The target is an acylphosphatase from a Flavobacteriales bacterium, possibly a single domain of the protein.

Target sequence: MDKGTVRVIVQGHVQGVGYRQHARDMAVALGLAGRVRNMPNGSVEAEVEGDEKRIHDFVAWCRLGPTQARVDQVSTEPIPFRGYNRFEVDR

Starting antibody Fv, numbered sequentially along each chain: VH: QVQLVQSGAEVKKPGSSVKVSCKASGGNYEILLISWVRQAPGQGLEWMGWIFVSSGPANYAQKFQGRVIITADESSNTAYMELNSLKSEDTAVYYCAKLQFGIKDDGRPTGGQQGIIWGQGTMVTVSS VL: DIVLTQTPLSLPVSLGDQASISCRSSQSLLDDDVSDRRHWYLQKPGQSPKLLIYKVSDRDSGVPDRFSGSGSGTDFTLKISRVEAEDLGVYFCSQRQGLFRITFGAGTKLELK

Computed backbone of the complex, before any changes:
Amino acid sequence: MDKGTVRVIVQGHVQGVGYRQHARDMAVALGLAGRVRNMPNGSVEAEVEGDEKRIHDFVAWCRLGPTQARVDQVSTEPIPFRGYNRFEVDR
Amino acid sequence: QVQLVQSGAEVKKPGSSVKVSCKASGGNYEILLISWVRQAPGQGLEWMGWIFVSSGPANYAQKFQGRVIITADESSNTAYMELNSLKSEDTAVYYCAKLQFGIKDDGRPTGGQQGIIWGQGTMVTVSS
Amino acid sequence: DIVLTQTPLSLPVSLGDQASISCRSSQSLLDDDVSDRRHWYLQKPGQSPKLLIYKVSDRDSGVPDRFSGSGSGTDFTLKISRVEAEDLGVYFCSQRQGLFRITFGAGTKLELK
């Protein structure tokens, strides 16, 4: 019953640093579904769906980011259920 | 410095079960992923499964699905691996291993992966 | 499933020799940066494996610079410029799929002639 869907926005130097690939690896390891993409404004957006505690671990990783990233801010927003079946990297 | 300390060696009979513990100490563990790997005498390394200590549940290699149970206690930073229906071929050293995240030049932690740190190993002997 | 083929399986050396160990992955590198998932470990008798090289070429803390790693595509290699007695043991390559599926090579025993 502790399931949800969360939009995560990551701001900083976060594109071109392997962020999306590492985020997918983390989400898959946590058993979360969803998607991640680069936004035109330079941020990374993820929608992550699954167990609430696992979503918290995913967001905790997002605040760190991969080694080459500089993460300035991570914001989250609960959103309606999307029905994701896997975690994908979008263009 | 991060260390993984495992429970002591065990001698078991076929058909019984064993539960090995792995306690992480010596650092900040905001995200703690523990894997289990075994090594039969004179053989290579065989991945068994893993768990995020804070969020479980575990994931298992296909070979061990149905026989292994990996659990964790977040309050003590301890993971457990239980192997049921033991057979003589389960005689091995069982290792826990932690996914290592890196440190930036300014001392801040990073989510980049830097490989695996291993526990000291736990010998499990299954004698017929 | 990924298969890692490690060669040679036994590598007899004299102290001071250069040593080279190869690992070939069945996985193609067509789709991502797999370099950060490829590592080398040394296991001395009676001990757990210890990380030597991560991300194909980066030495772990305290690893002497006589150890070097390289590789691209499906192949990655560990080299020791001058073998010392403390370097003897079994070397394993590894490759990780995502964070949690780990494949190991069969190992290379570095031993004295």

Every structure and every effect on binding that follows is computed, and none is measured.

We begin with heavy-chain G56F, and predicted binding is impaired. In the parent, meaning the best design so far, this CDR-H2 glycine only grazes target R54. With phenylalanine, the complex cannot be placed with confidence, so we have no new contacts to read. The turn may need glycine's flexibility, or it may lack room for a ring.

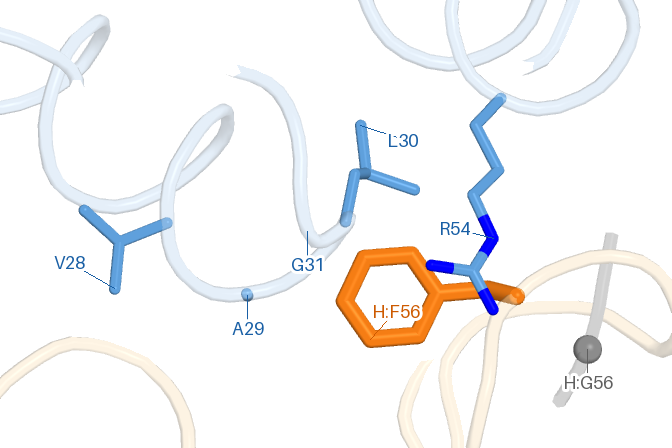
Heavy-chain G56F laid onto the parent's pose, with the old residue in gray, the new in orange, and target V28, A29, L30, G31 and R54 in blue. Only one of the repeated predictions is pictured each time, with dashes for its possible hydrogen bonds; the text goes by what most predictions agree on, which may be fewer bonds.

Next we pair heavy-chain I31F with heavy-chain G111V, and the modelled interface is worse than the parent's. I31, in CDR-H1, rests against target W61. G111, in CDR-H3, uses its backbone to hydrogen-bond with target W61 and the backbone of G65. No reliable pose emerges for the new design. Both changes add bulk around the same tryptophan, so crowding is plausible, but we cannot separate their effects.

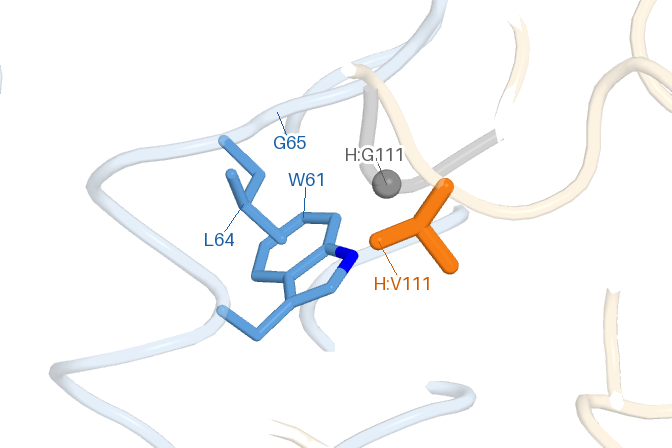
Heavy-chain G111V with target W61, L64 and G65.

With heavy-chain I31V alone, predicted binding comes out weaker than the parent's. Valine is just one carbon shorter than isoleucine, yet the pose again becomes uncertain. I would infer that the fit against target W61 depends on size and shape as well as on being hydrophobic.

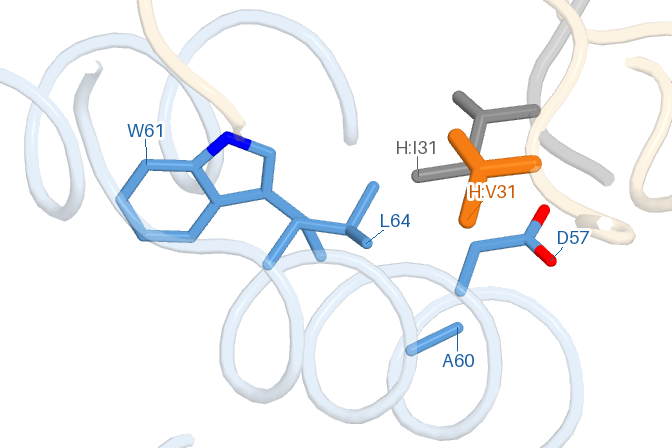
Heavy-chain I31V with target D57, A60, W61 and L64.

Heavy-chain S54P gives a predicted loss of affinity. This CDR-H2 serine hydrogen-bonds to target D57 and, through its backbone, to target K53. The proline design has no dependable pose. Proline lacks both a hydroxyl and a backbone NH, and it restricts the loop, any of which could disturb the fit against this helix.

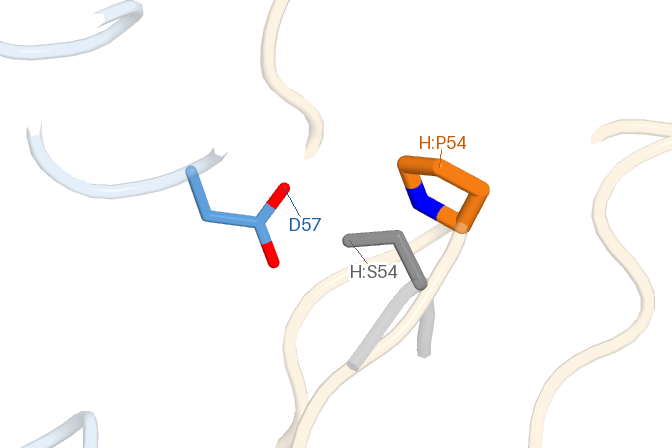
Heavy-chain S54P with target D57.

Under heavy-chain I116L together with light-chain D32E, predicted binding is improved. Position 116, in CDR-H3, makes no lasting target contact with either side chain. In CDR-L1, D32 lies against target Q21, whereas the longer E32 just brushes target G18. Heavy-chain T110 also stops packing on target T67, and heavy-chain G111 loses its hydrogen bond to target W61. These contacts do not explain the gain, and neither change can claim it alone. We carry both forward in the new parent.

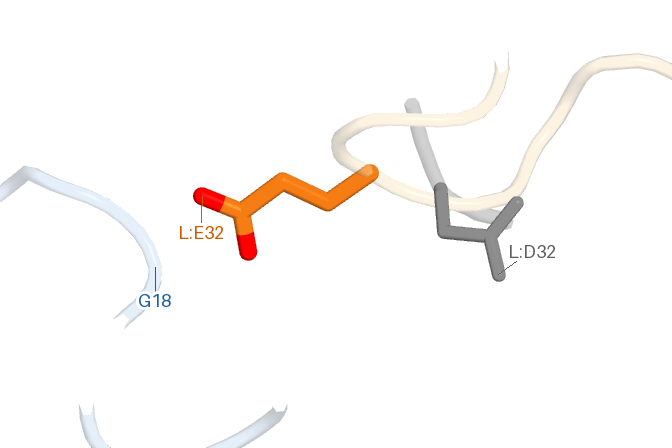
Light-chain D32E with target G18, the old binder laid onto the new pose.

For heavy-chain S55R, the modelled interface is far worse than the parent's. S55 nestles against target K53 and R54 while hydrogen-bonding to D57. With arginine there is no trustworthy pose. A long, positive side chain is probably hard to fit into a niche that a serine fills, especially beside two basic residues.

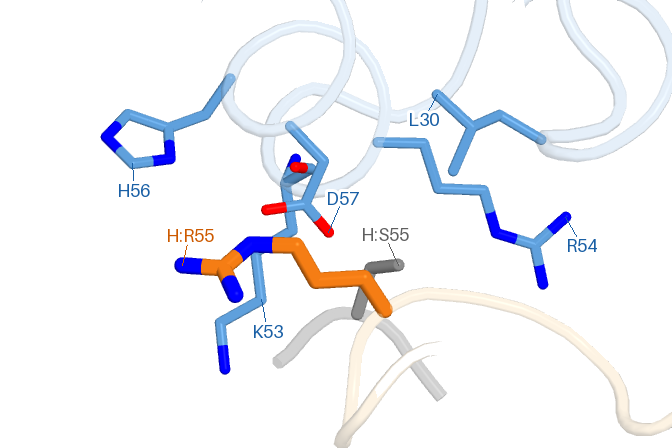
Heavy-chain S55R laid onto the parent's pose, with target L30, K53, R54, H56 and D57.

With heavy-chain T110K, predicted binding comes out weaker. In the parent, this CDR-H3 threonine skims target L64 through T67. Lysine finds no stable contact, and the pose moves. Heavy-chain E30 gains a salt bridge to target R63, heavy-chain F52 meets target D57, and light-chain R37 meets target T67. But heavy-chain I31, F52 and P57 lose their packing on target W61, A29 and R54, respectively. The new contacts apparently do not make up for the old.

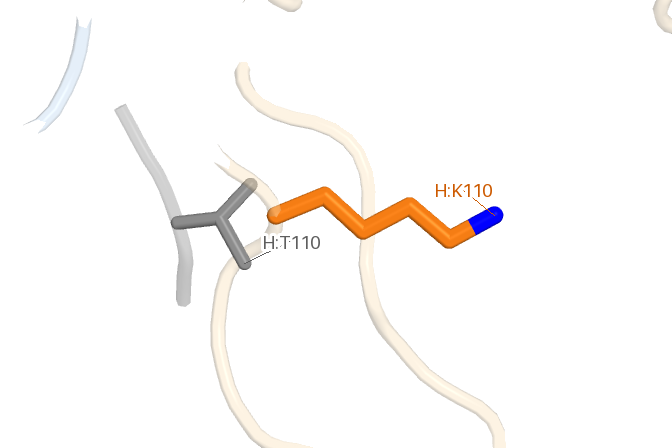
Heavy-chain T110K, the old binder laid onto the new pose, with no target residue near enough to draw.

Heavy-chain S55D gives a large predicted loss of affinity. You might expect an acid to suit target K53 and R54, but the serine's hydrogen-bond partner is target D57, which aspartate would tend to repel. Once more the pose is unresolved. Since both charges fare badly, the site seems to want something small and neutral that can donate a hydrogen bond.

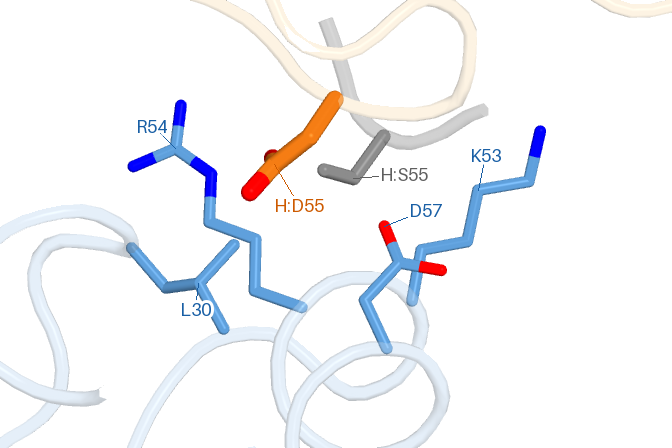
Heavy-chain S55D laid onto the parent's pose, with target L30, K53, R54 and D57.

Under heavy-chain G111F, predicted binding is impaired. The backbone hydrogen bond to target G65 survives, and the ring adds packing on target M26 and W61. Heavy-chain K104 gains a hydrogen bond to the target L64 backbone, and heavy-chain T110 packs on target T67 again, while heavy-chain G112 loses its backbone bond to target G65. So added contacts need not mean a better design. Perhaps the loop prefers a shape that glycine adopts more easily.

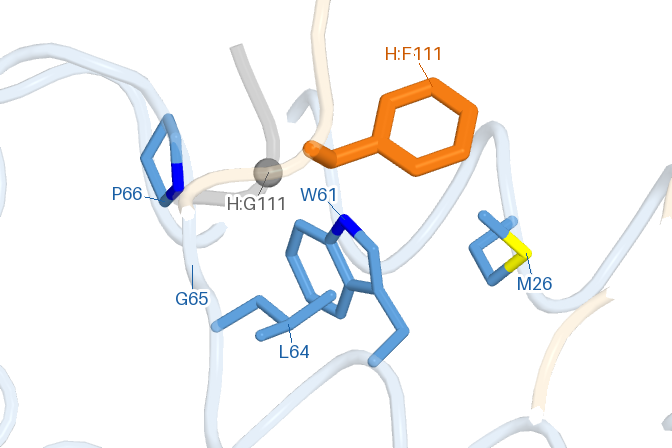
Heavy-chain G111F with target M26, W61, L64, G65 and P66.

For heavy-chain T110D, the modelled interface is about equal to the parent's. Where threonine lightly touches the stretch from target L64 to T67, aspartate packs on T67. Set beside the lysine result, this suggests that a short polar side chain is tolerated here. The parent keeps its threonine.

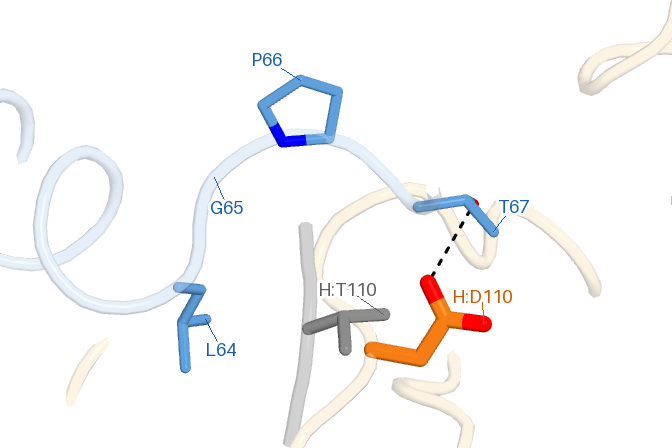
Heavy-chain T110D with target L64, G65, P66 and T67.

With heavy-chain P109R, predicted binding comes out stronger. The CDR-H3 proline packs on target L64, which the arginine hardly reaches. Heavy-chain G112 loses its backbone bond to target G65, just as it does with G111F, so that bond seems dispensable. The contacts offer no reason for the gain, though removing proline might let the loop relax. This design becomes the parent.

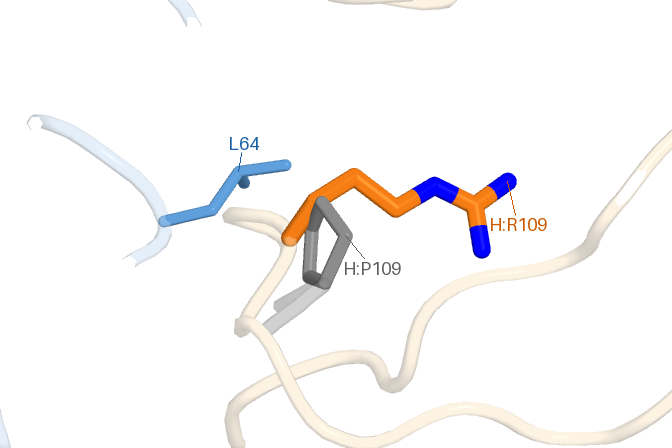
Heavy-chain P109R with target L64.

Light-chain G98E gives a large predicted gain in affinity. Neither glycine nor glutamate holds a steady target contact at this CDR-L3 position, and the differences appear elsewhere. Heavy-chain E30 now packs on target L64. Two contacts seen in the starting design return: the hydrogen bond from heavy-chain K104 to the target A69 backbone, and the salt bridge from light-chain R37 to target D25. Meanwhile, heavy-chain S54 lets go of target D57, and light-chain L99 of target M26. The effect is presumably indirect, perhaps through how the loops settle. We carry this change forward too.

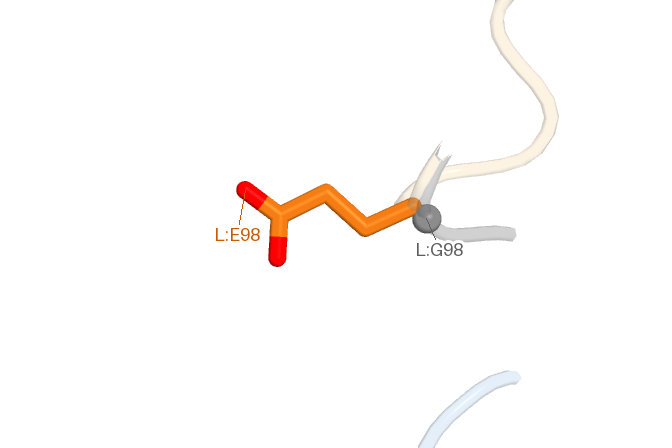
Light-chain G98E, the old binder laid onto the new pose, with no target residue within drawing range.

Under heavy-chain D106N, predicted binding is essentially preserved. This CDR-H3 position has no consistent contact with the target before or after, so its charge seems to matter little. The parent stays as it is.

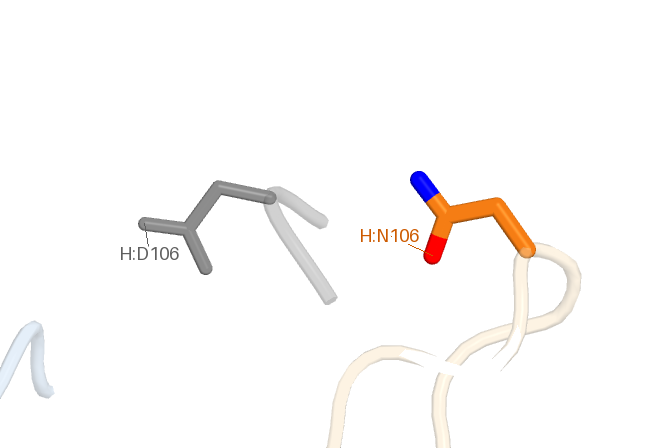
Heavy-chain D106N, the old binder laid onto the new pose, with no target residue close enough to show.

For heavy-chain G112K, the modelled interface is worse than the parent's. The CDR-H3 glycine grazes target G65, P66 and T67. Lysine keeps no regular contact, the binder shifts, and heavy-chain K104 loses its bond to the target A69 backbone. A long side chain here may disturb how CDR-H3 lies along the target loop.

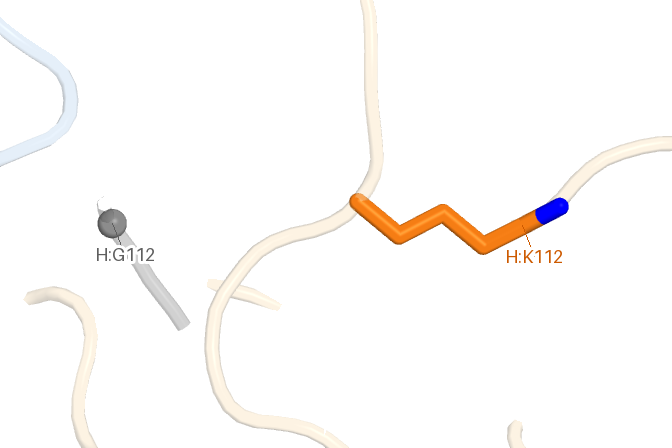
Heavy-chain G112K, the old binder laid onto the new pose, with no target residue near enough to draw.

With heavy-chain F101L and heavy-chain T110L together, predicted binding comes out far weaker. F101, in CDR-H3, lightly touches target W61 and L64, and leucine brushes only L64. In the current parent, T110 hydrogen-bonds to the backbone of target G65, P66 and T67, whereas leucine has no hydroxyl and makes no steady contact. The pose shifts, and heavy-chain S54 regains target D57, but heavy-chain E30 and K104 lose target L64 and A69, respectively. Losing the threonine's bonds is a plausible cause, although F101L may contribute as well.

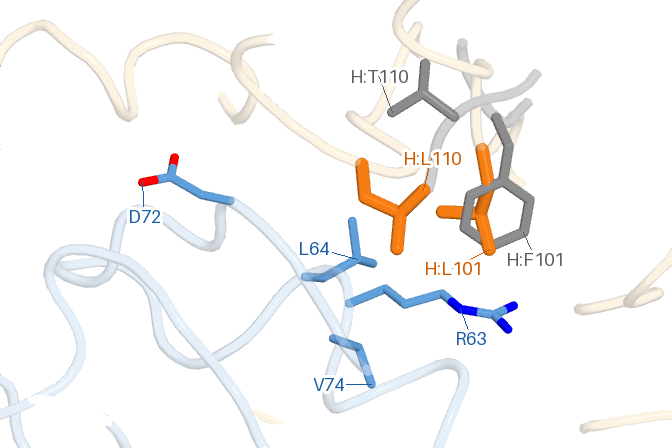
Heavy-chain T110L and F101L with target R63, L64, D72 and V74, the old binder laid onto the new pose.

The best design overall therefore carries heavy-chain P109R and I116L with light-chain D32E and G98E. Its interface is modelled with confidence, and it is predicted to bind far better than the starting design.

Final sequence: VH: QVQLVQSGAEVKKPGSSVKVSCKASGGNYEILLISWVRQAPGQGLEWMGWIFVSSGPANYAQKFQGRVIITADESSNTAYMELNSLKSEDTAVYYCAKLQFGIKDDGRRTGGQQGLIWGQGTMVTVSS VL: DIVLTQTPLSLPVSLGDQASISCRSSQSLLDEDVSDRRHWYLQKPGQSPKLLIYKVSDRDSGVPDRFSGSGSGTDFTLKISRVEAEDLGVYFCSQRQELFRITFGAGTKLELK

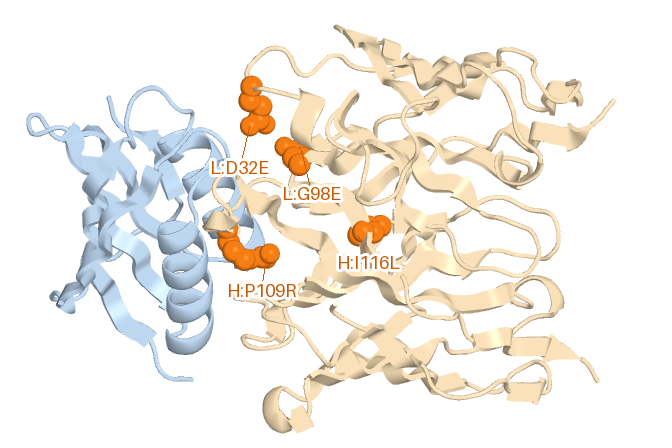
The whole final complex, with the target in pale blue, the binder in pale orange, and side chains that differ from the start as orange spheres.

So what does this target want? The predictions favor hydrophobic side chains against its two helices. Heavy-chain W50 and F52 and light-chain L99 and F100 together cover target M26, V28, A29 and L30, while isoleucine at heavy-chain 31 fits A60 and W61. Heavy-chain P57 and E30 add packing on target R54 and L64, respectively. Salt bridges join heavy-chain E74 to target K53, and light-chain R37 to target D25. Of all these binder positions, only heavy-chain 31 is tested directly.

The predictions also favor small residues where the chains come close: serines at heavy-chain 54 and 55, glycines at 56, 111 and 112, and a short polar side chain at 110. Heavy-chain K104, T110 and G111 hold the backbone of the target loop from G65 to A69. They argue against proline at heavy-chain 54, either charge at 55, a shorter side chain at 31, and bulk at 56 or from 110 to 112. The favored changes, including arginine at heavy-chain 109 and glutamate at light-chain 98, lie at the edge of the interface or outside it, where they may help the existing contacts settle into place.